# Editing a minibinder against a Chloroflexota NUDIX protein

The surface covered by the binder lay across several strands of a NUDIX domain-containing protein from Chloroflexota. It combined a glycine-rich pocket with a patch of valines and aromatic rings, bordered by charged loops and helices. The 70-residue minibinder met it mainly through its first helix and the following loop.

Target sequence: MIKKPTDVASREYPQRPIVGVGAVIIQGDYVLLVQRGNEPGRGRWGIPGGAIELGETLRQAIRREVREECGLEIEVGPVIETVDVIVPDEVGRIRFHYVVVDLLAEPVGGQLTPGSDILAARWVRADELDQLGLSERVLRVLRKAFEKKGEEERR

Starting binder: MTPEEALEEFLELAIEAFQMEKIPFTPEDREALRQGAINFYLKRVGPKDPEERERAAEEALRIFDRILRQ

Predicted starting complex, target first:
């Protein structure tokens, strides 16, 4: 007899996909990266972001997340890419299902201050990105972001 | 994409999911993800006999341990 998953938390085994957001915040040749403080993946670098709350637009959500995690105000630009995040449990039932939207942004205010669950936040130069152990997914979105920024500047 | 690269991406995306939930990552969660990683990898490798299956499972665990060590 196969046991059904229990209702341990409201965010697990969702009735429908959940939307997340990430920000690729660029100033000049630098991008803002954060070092996560919680497991899993404590100490890994990535872009700031998190889940959308009910009633928020993408732009509202990413502004809120960046304020919470980094202390910055941002001007939100276009979507860079979307990523399907589908995580089954050990018997194949869908435990998490996210669509993550990564957006280009630039800083317009605030003072860089790592949030409580962030170990560090750093401006990292584009040509040094390969030195941080970033995942291929993160490297891919960062490369797309700088390409898109460069195209806009040449116009 | 190689099976190894696919498993790495799967685990990276799983880490993102847990981090977006901002919930504790329990020993039970770790074990469930560990078993999921093995199953994911075995499906992609498609081992033909028990010896190949065992080697593939061991490789999945090495990748899991490297990605989830922290």
């Amino acid at each position: 007899m196969i046991k059904k998953p229990t209702d341990v938390a409201s965010r697990e085994y969702p009735q429908r996909p959940i939307v997340g957001v990430g920000a690729v915040i660029i100033q000049g040749d630098y991008v803002l990266l954060v070092q996560r403080g919680n497991e899993p993946g404590r100490g890994r670098w990535g872009i700031p972001g998190g889940a959308i709350e009910l009633g928020e637009t993408l732009r509202q959500a990413i502004r809120r997340e960046v304020r919470e995690e980094c202390g910055l105000e941002i001007e939100v630009g276009p979507v860079i890419e979307t990523v399907d995040v589908i995580v089954p449990d050990e018997v194949g039932r869908i435990r998490f299902h996210y669509v993550v939207v990564d957006l280009l942004a630039e800083p317009v205010g605030g003072q860089l201050t790592p949030g409580s669950d962030i170990l560090a936040a750093r401006w990292v130069r584009a040509d040094e990105l390969d030195q941080l152990g970033l995942s291929e997914r993160v490297l891919r979105v960062l490369r797309k972001a700088f390409e898109k920024k460069g195209e806009e500047e040449r116009r | 994409m190689t099976p190894e690269e696919a498993l790495e991406e799967f685990l990276e995306l799983a880490i993102e999911a847990f981090q977006m939930e901002k919930i504790p990552f329990t020993p039970e969660d770790r074990e469930a993800l560990r078993q999921g990683a093995i199953n994911f990898y075995l499906k992609r490798v498609g081992p033909k006999d028990p010896e190949e299956r065992e080697r593939a499972a061991e490789e999945a665990l090495r990748i899991f341990d490297r990605i989830l060590r922290q």

All structures and binding effects here were computed, and none was measured. Each trial edited the baseline, meaning the best design up to that point. Residues belong to the binder unless marked as the target's.

## Trial 1: Glu16Tyr, Gln19Glu, Met20Val, Phe25Leu

The predicted effect of these edits on target engagement was a reduction, and the starting design remained the baseline. Glu16 had formed a salt bridge with target Arg137, Gln19 had hydrogen-bonded to the backbone of target Pro40, and Met20 and Phe25 had supplied packing. The variant could not be placed reliably. Losing a charge pair while shrinking hydrophobic side chains may have contributed.

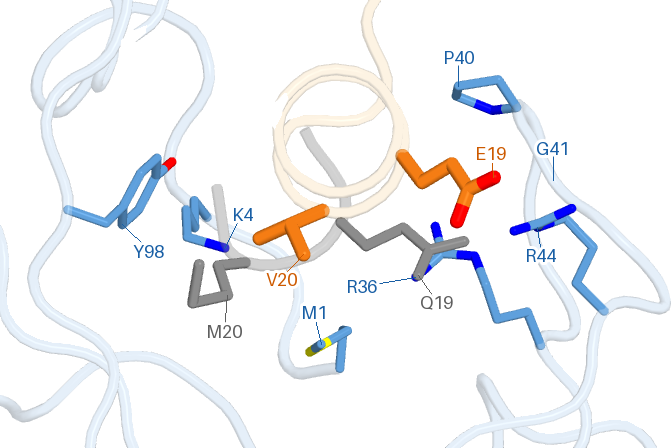
Gln19Glu and Met20Val with target Arg36, Pro40 and Tyr98, showing old side chains in gray, new ones in orange and target residues in blue. Throughout, dashed lines are the polar contacts of just the one model drawn; the text counts only contacts that most of the models share.

## Trial 2: Met20Phe, Asn39Glu

With Met20Phe and Asn39Glu, the binder was predicted to bind more strongly, and it became the baseline. Met20 had rested against target Gly50, Tyr98 and Val100. In a shifted pose, Phe20 lay across target Gly20, Val21, Gly22, Gly49 and Gly50 and made a backbone hydrogen bond with target Ala51. Glycines leave backbone exposed, which plausibly suited a flat ring.

In the second helix, Asn39 had only grazed target Glu90, whereas Glu39 hydrogen-bonded to its backbone despite their like charges. Either edit could have helped.

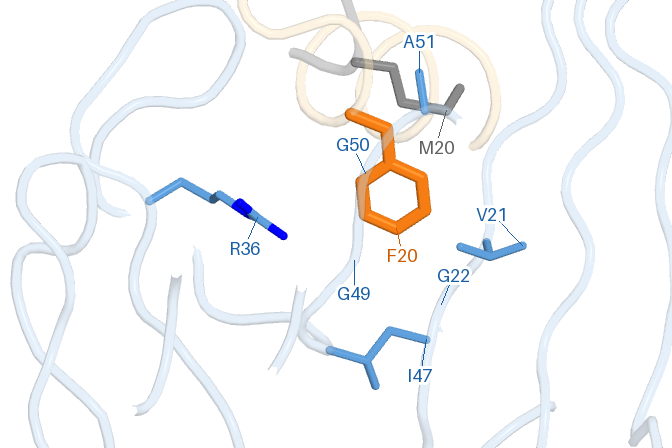
Met20Phe with target Val21, Gly22, Gly49, Gly50 and Ala51.

## Trial 3: Ile15Gly, Glu16Asn, Phe20Arg, Lys22Phe

The computed verdict on this set was a large loss, with no dependable pose. The edits removed the side chains behind Ile15's packing on target Pro40, Glu16's salt bridge to target Arg137 and Lys22's bridges to target Glu65 and Glu69. Arg20 would also have brought a positive charge close to target Arg36. Any of these could have been costly.

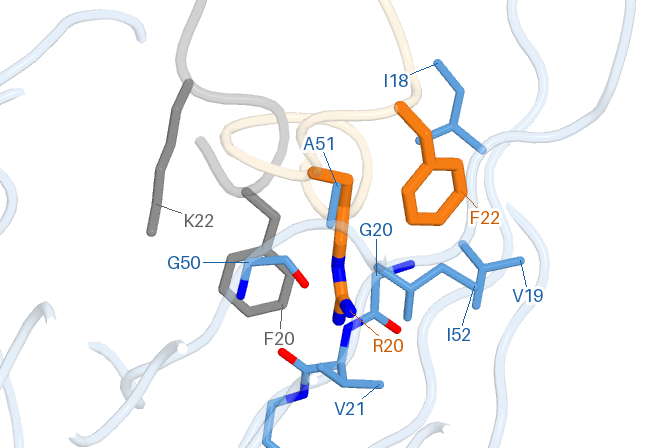
Phe20Arg and Lys22Phe, laid onto the earlier design's pose, with target Gly20, Val21, Gly22 and Gly50.

## Trial 4: Phe10Tyr, Ala14Lys, Phe18Met, Pro24Ser

Under these edits, predicted binding was far worse. Phe10 and Ala14 had faced target Val87 and Val85, Phe18 had packed against target Pro40, Phe96 and Tyr98, and the backbone of Pro24 had bonded to target Arg11. The new arrangement was too uncertain to identify a cause, although replacing proline may have loosened the binder's loop.

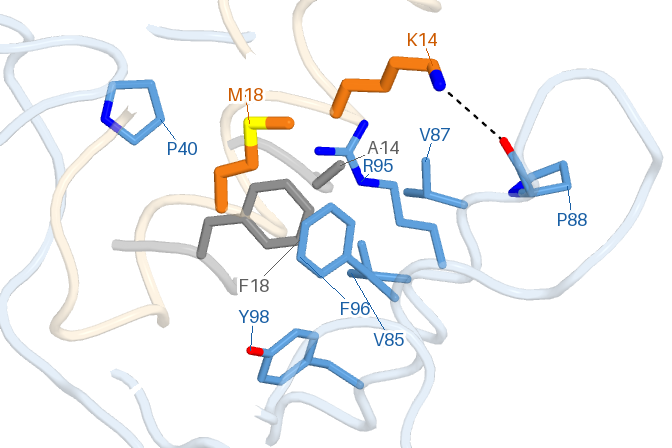
Phe18Met and Ala14Lys with target Val85, Val87, Phe96 and Tyr98.

## Trial 5: Glu9Leu, Leu33Trp, Gln35Trp, Glu39Gln

Per the model, this combination probably lowered affinity sharply. Leu9 could not keep Glu9's salt bridge to target Arg140, and Gln39 neutralized the side chain beside target Glu90. Leu33 and Gln35 had only brushed target Phe96 and Arg95, so tryptophans there may have crowded the second helix. No trustworthy pose emerged to test that idea.

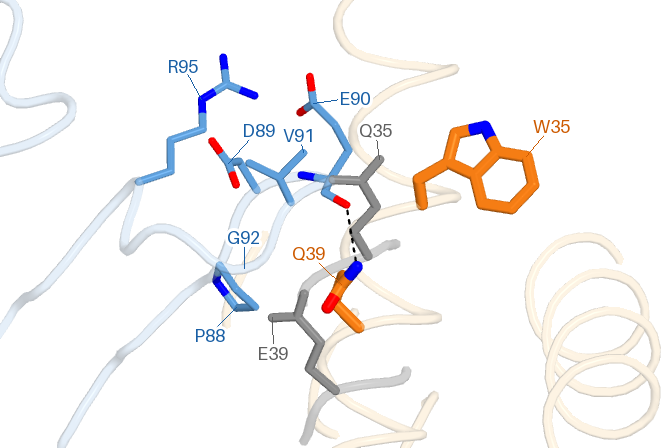
Glu39Gln and Gln35Trp with target Asp89, Glu90 and Arg95.

## Trial 6: Phe20Leu, Glu39Gly

Once Phe20Leu and Glu39Gly were made, the binder was expected to grip far more loosely. The pose shifted, and Leu20 touched target Gly50 and Tyr98, losing the ring's broad coverage and the backbone bond to target Ala51. Gly39 gave up the contacts with target Asp89 and Glu90. Branched leucine may have fitted the pocket poorly, and glycine may have weakened the second helix.

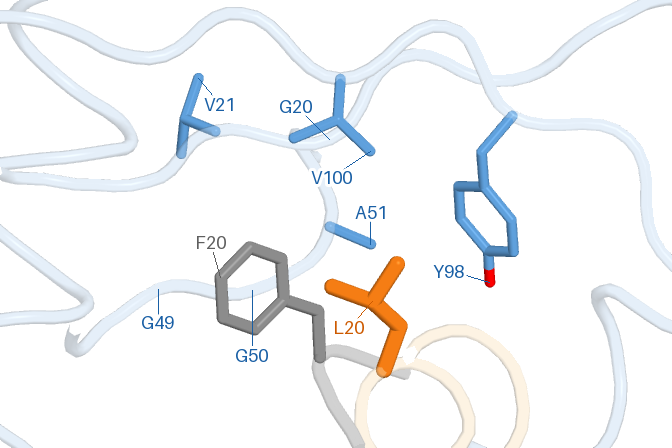
Phe20Leu with target Gly20, Gly50, Ala51 and Tyr98.

## Trial 7: Phe10Arg, Ala14Glu

Predicted engagement with Phe10Arg and Ala14Glu was comparable to the baseline, which was kept. Arg10 only skimmed target Val87, where Phe10 had packed, while Glu14 reached that valine a helical turn further along. One contact may have compensated for the other, and this edge of the hydrophobic patch apparently tolerated charge.

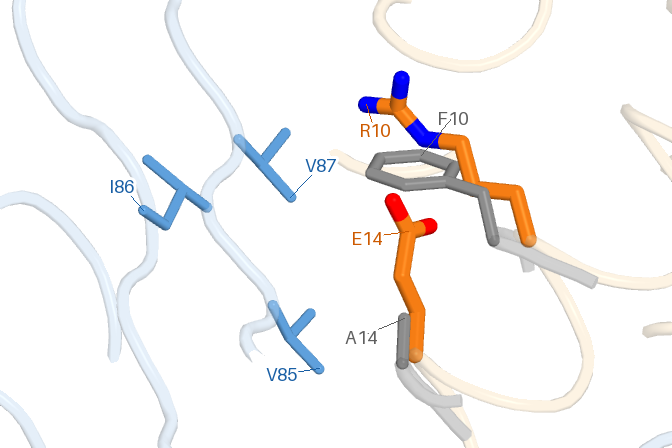
Phe10Arg and Ala14Glu with target Val85, Ile86 and Val87.

## Trial 8: Phe20Met, Glu21Ser

The Phe20Met, Glu21Ser variant was modelled as binding about as strongly as the baseline and was not adopted. The pose shifted, with Met20 returning to target Gly50, Tyr98 and Val100. Ser21 lost Glu21's salt bridge to target Arg11 but still hydrogen-bonded to target Tyr98 and now packed against target Phe96. A small polar neighbour may have offset the loss of the ring.

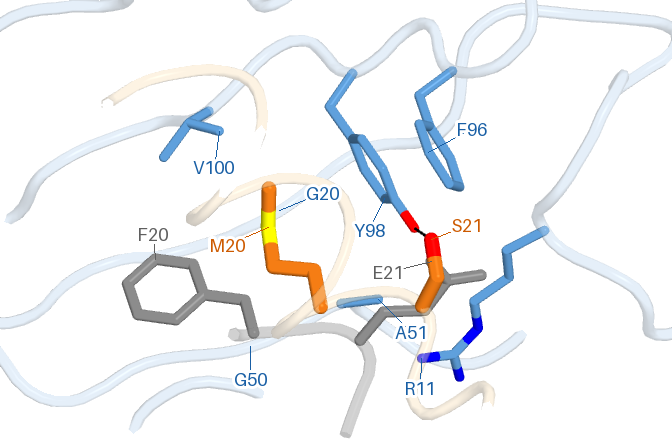
Phe20Met and Glu21Ser with target Arg11, Gly50, Phe96 and Tyr98.

## Trial 9: Phe20His, Ile23Leu

For Phe20His with Ile23Leu, the computed verdict was neutral, and the baseline stood. His20 covered target Gly20, Gly49 and Gly50 and preserved the backbone bond to target Ala51, suggesting that a flat shape could serve even when polar. In the loop, Leu23 kept Ile23's packing and backbone bond with target Arg11.

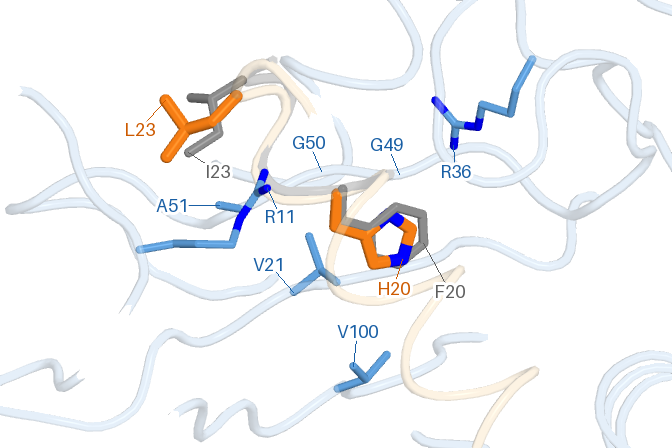
Phe20His and Ile23Leu with target Arg11, Gly49, Gly50 and Ala51.

## Trial 10: Pro24Tyr, Leu33Asn

Under Pro24Tyr and Leu33Asn, predicted binding was much worse, and the binder found no convincing placement. Pro24 had made a backbone bond to target Arg11, while Leu33 had scarcely reached target Phe96. Such modest contacts explained little. Both residues may instead have supported the binder's own shape, through loop rigidity and hydrophobic packing.

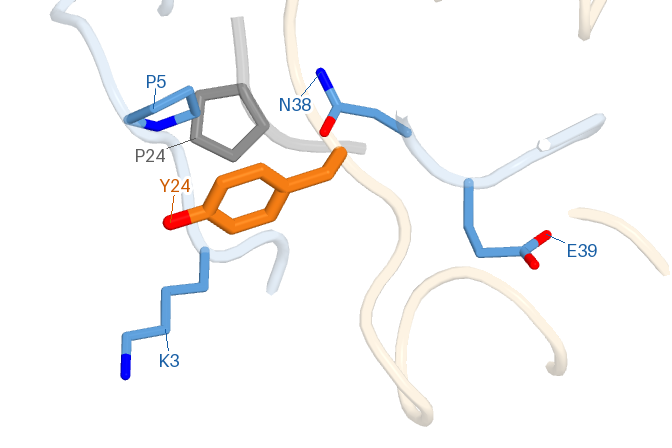
Pro24Tyr with target Lys3, Pro5, Asn38 and Glu39.

## Trial 11: Leu13Gln, Asp29Pro

According to the model, Leu13Gln with Asp29Pro probably cut affinity severely. Leu13 had packed against target Val83 and Arg137, and Asp29 had formed a salt bridge with target Arg11. The variant's pose was unresolved. Proline removed that charge and could have distorted the second helix, though its effect was not isolated.

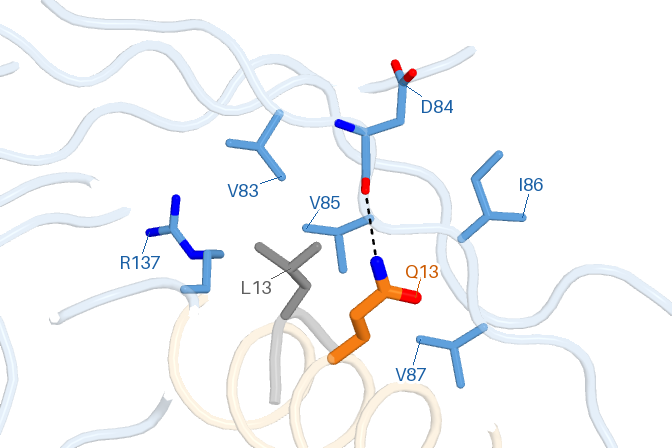
Leu13Gln with target Val83, Val85 and Arg137.

## Trial 12: Leu13Asp, Phe18Met

With Leu13Asp and Phe18Met in place, the binder was expected to grip more tightly, and both edits were carried forward. Asp13 retained the packing on target Val83 and Arg137 and added a salt bridge to that arginine. Flexible Met18 kept Phe18's contacts with target Arg11, Pro40, Phe96 and Tyr98, and gained a backbone bond to the arginine. Either addition could explain the gain, and Phe18Met now seemed unlikely to have caused the loss in trial 4 alone.

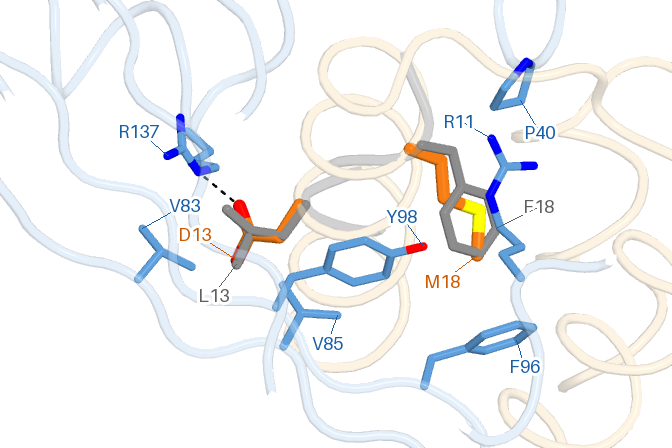
Phe18Met and Leu13Asp with target Arg11, Phe96, Tyr98 and Arg137.

## Trial 13: Met18Tyr, Phe20Met

Met18Tyr with Phe20Met greatly reduced predicted engagement. In a shifted pose, Tyr18 kept target Pro40 and Phe96 but lost target Arg11 and Tyr98. Met20 covered less of the pocket and lacked the bond to target Ala51. Since Phe20Met had been tolerated in trial 8, suspicion fell on the bulkier tyrosine or on the combination.

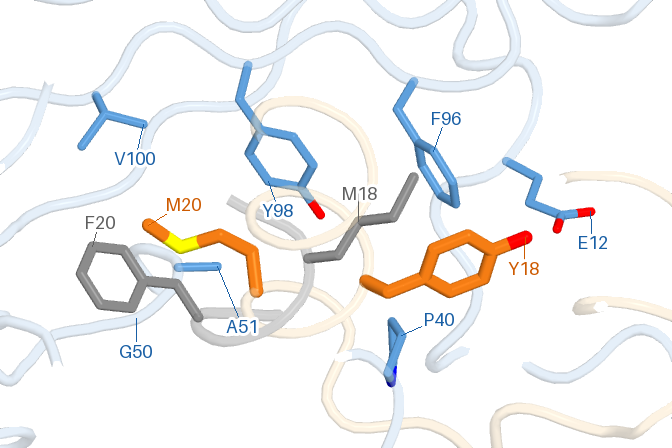
Phe20Met and Met18Tyr with target Pro40, Gly50, Phe96 and Tyr98.

## Trial 14: Glu21Phe, Phe25Arg

The Glu21Phe, Phe25Arg variant was predicted to bind far less strongly, and its position on the target was uncertain. Phenylalanine could supply neither Glu21's salt bridge to target Arg11 nor its hydrogen bond to target Tyr98. Arg25 replaced a loop ring that had rested on target Glu39 and Pro40. Either exchange may have mismatched its surroundings.

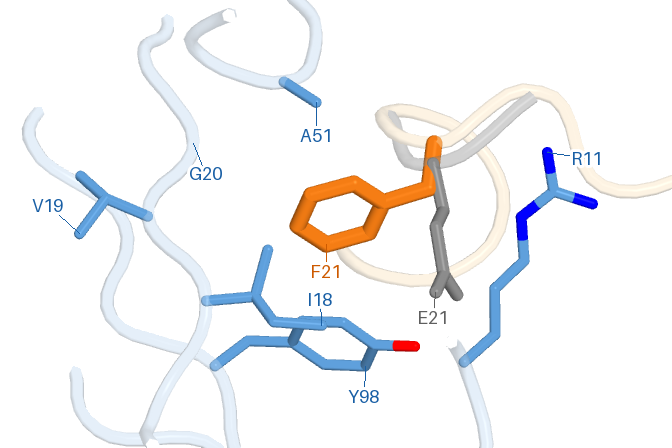
Glu21Phe with target Arg11, Ile18 and Tyr98.

## Trial 15: Ala14Leu, Glu21Arg

The computed verdict on Ala14Leu with Glu21Arg was about even, so neither was kept. Leu14 reached target Val87, Phe96 and Tyr98, beyond alanine's range. Arg21 packed on target Ile18 and made a backbone bond to target Arg11, but gave up the salt bridge and the bond to target Tyr98. Glu9 and Glu12 also lost their salt bridges, so added packing may have balanced lost polar contacts.

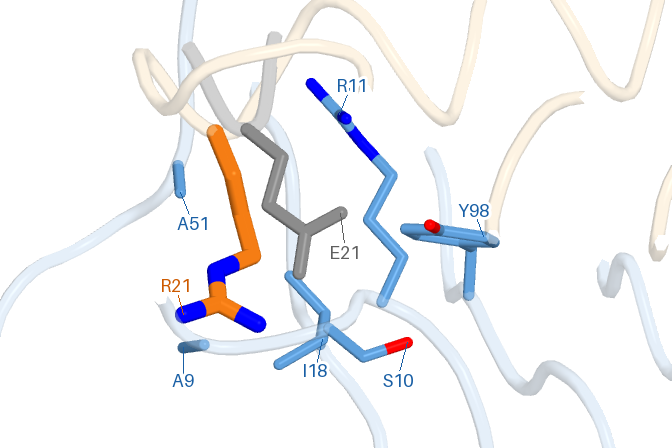
Glu21Arg with target Arg11, Ile18 and Tyr98.

## Trial 16: Ala14Ile, Glu21Gln, Gln35Lys, Gly36Ala

Under this set, predicted binding was better, and all four edits entered the baseline. Ile14 packed against target Val85, Phe96 and Tyr98, plausibly filling space left by alanine. Gln21 hydrogen-bonded to both target Arg11 and Tyr98, suggesting that this position needed no negative charge.

Lys35 and Ala36 remained marginal contacts near target Arg95, though alanine may have steadied the second helix. Glu39 gained a salt bridge to that arginine. No single edit could be credited.

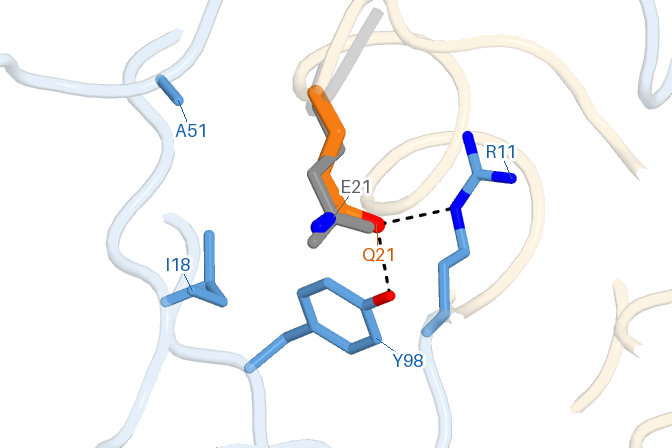
Glu21Gln with target Arg11, Ile18 and Tyr98.

## Trial 17: Ile23Lys, Ile38Val

Per the model, Ile23Lys with Ile38Val probably left affinity about unchanged, and the baseline stayed. Lys23 retained the packing and backbone bond with target Arg11 and added a hydrogen bond to the backbone of target Ala9, perhaps too exposed to contribute much. Position 38 made no lasting target contact with either side chain.

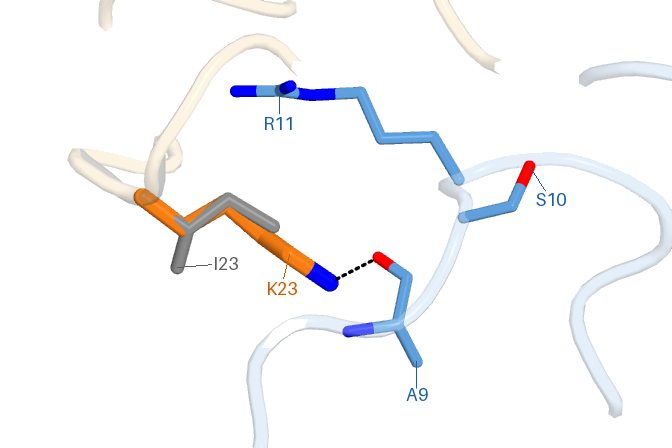
Ile23Lys with target Ala9, Ser10 and Arg11.

## Trial 18: Ile23Lys, Glu28Gln

Once Ile23Lys and Glu28Gln were made, the expected grip was about as tight as before, and the pair was set aside. Lys23 again reached target Ala9. Gln28 packed on target Ser10, where Glu28 had made no consistent contact, and Asp29 hydrogen-bonded to that serine. Extra contacts along this target loop apparently added little.

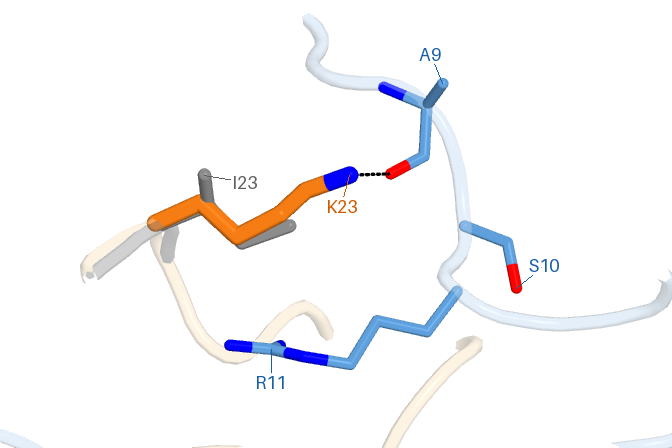
Ile23Lys with target Ala9, Ser10 and Arg11.

## Trial 19: Glu9Gln, Glu12Leu

Glu9Gln with Glu12Leu improved predicted engagement, and both were kept. Gln9 traded the salt bridge with target Arg140 for packing and a hydrogen bond to the backbone of target Glu136. Leu12 replaced the bridge to target Arg44 with packing on that residue and stayed against target Ser135.

Asp13 also lost its salt bridge, and Ile14 moved toward target Val87. Neutral side chains may have been easier to bury along this rim, but the contacts alone did not clearly explain the gain.

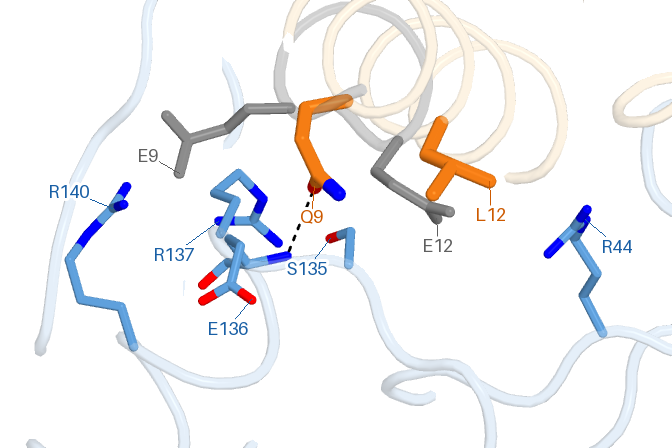
Glu9Gln and Glu12Leu with target Arg44, Ser135, Glu136 and Arg140.

## The final design

The best design combined the edits of trials 2, 12, 16 and 19. It was predicted to bind far better than the start, with a confidently modelled interface.

Final binder: MTPEEALEQFLLDIIEAMQFQKIPFTPEDREALRKAAIEFYLKRVGPKDPEERERAAEEALRIFDRILRQ

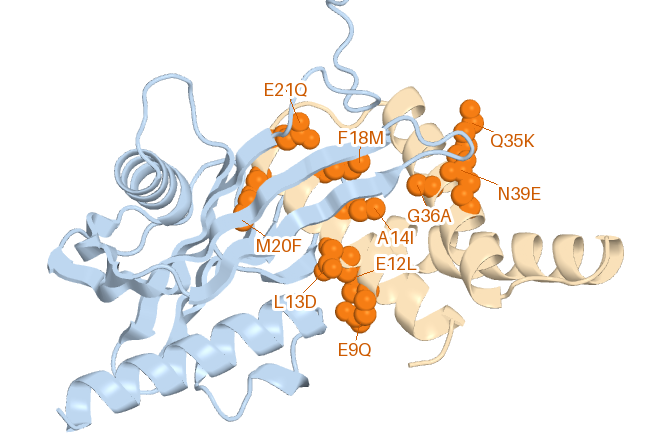
The final complex, with the target in pale blue, the binder in pale orange and side chains that differ from the start as orange spheres.

## What the target wanted from a binder

The predictions favored a flat ring at binder position 20, lying over the target's glycine pocket with a backbone bond to target Ala51. Phenylalanine was retained, histidine was comparable, and methionine depended on context. Around it, they favored Met18 against target Pro40 and Phe96, hydrophobic Ile14 near target Val87, and a hydrogen-bonding residue such as Gln21 between target Arg11 and Tyr98.

The best design paired Glu16 with target Arg137, Lys22 with target Glu65 and Glu69, Asp29 with target Arg11, and Glu39 with target Arg95. Ile15, Gln19 and Phe25 enclosed target Pro40. Along the rim, the predictions favored neutral Gln9 and Leu12 beside a short Asp13, while positions 10 and 23 tolerated variety.

Changes to avoid, as far as the predictions showed, included valine, leucine or arginine at 20, tyrosine at 18, phenylalanine at 21, replacement of Pro24 or Phe25, and proline, glycine or tryptophan at the second-helix positions tried. Every trial combined edits, so these preferences remained inferences from the combinations tested.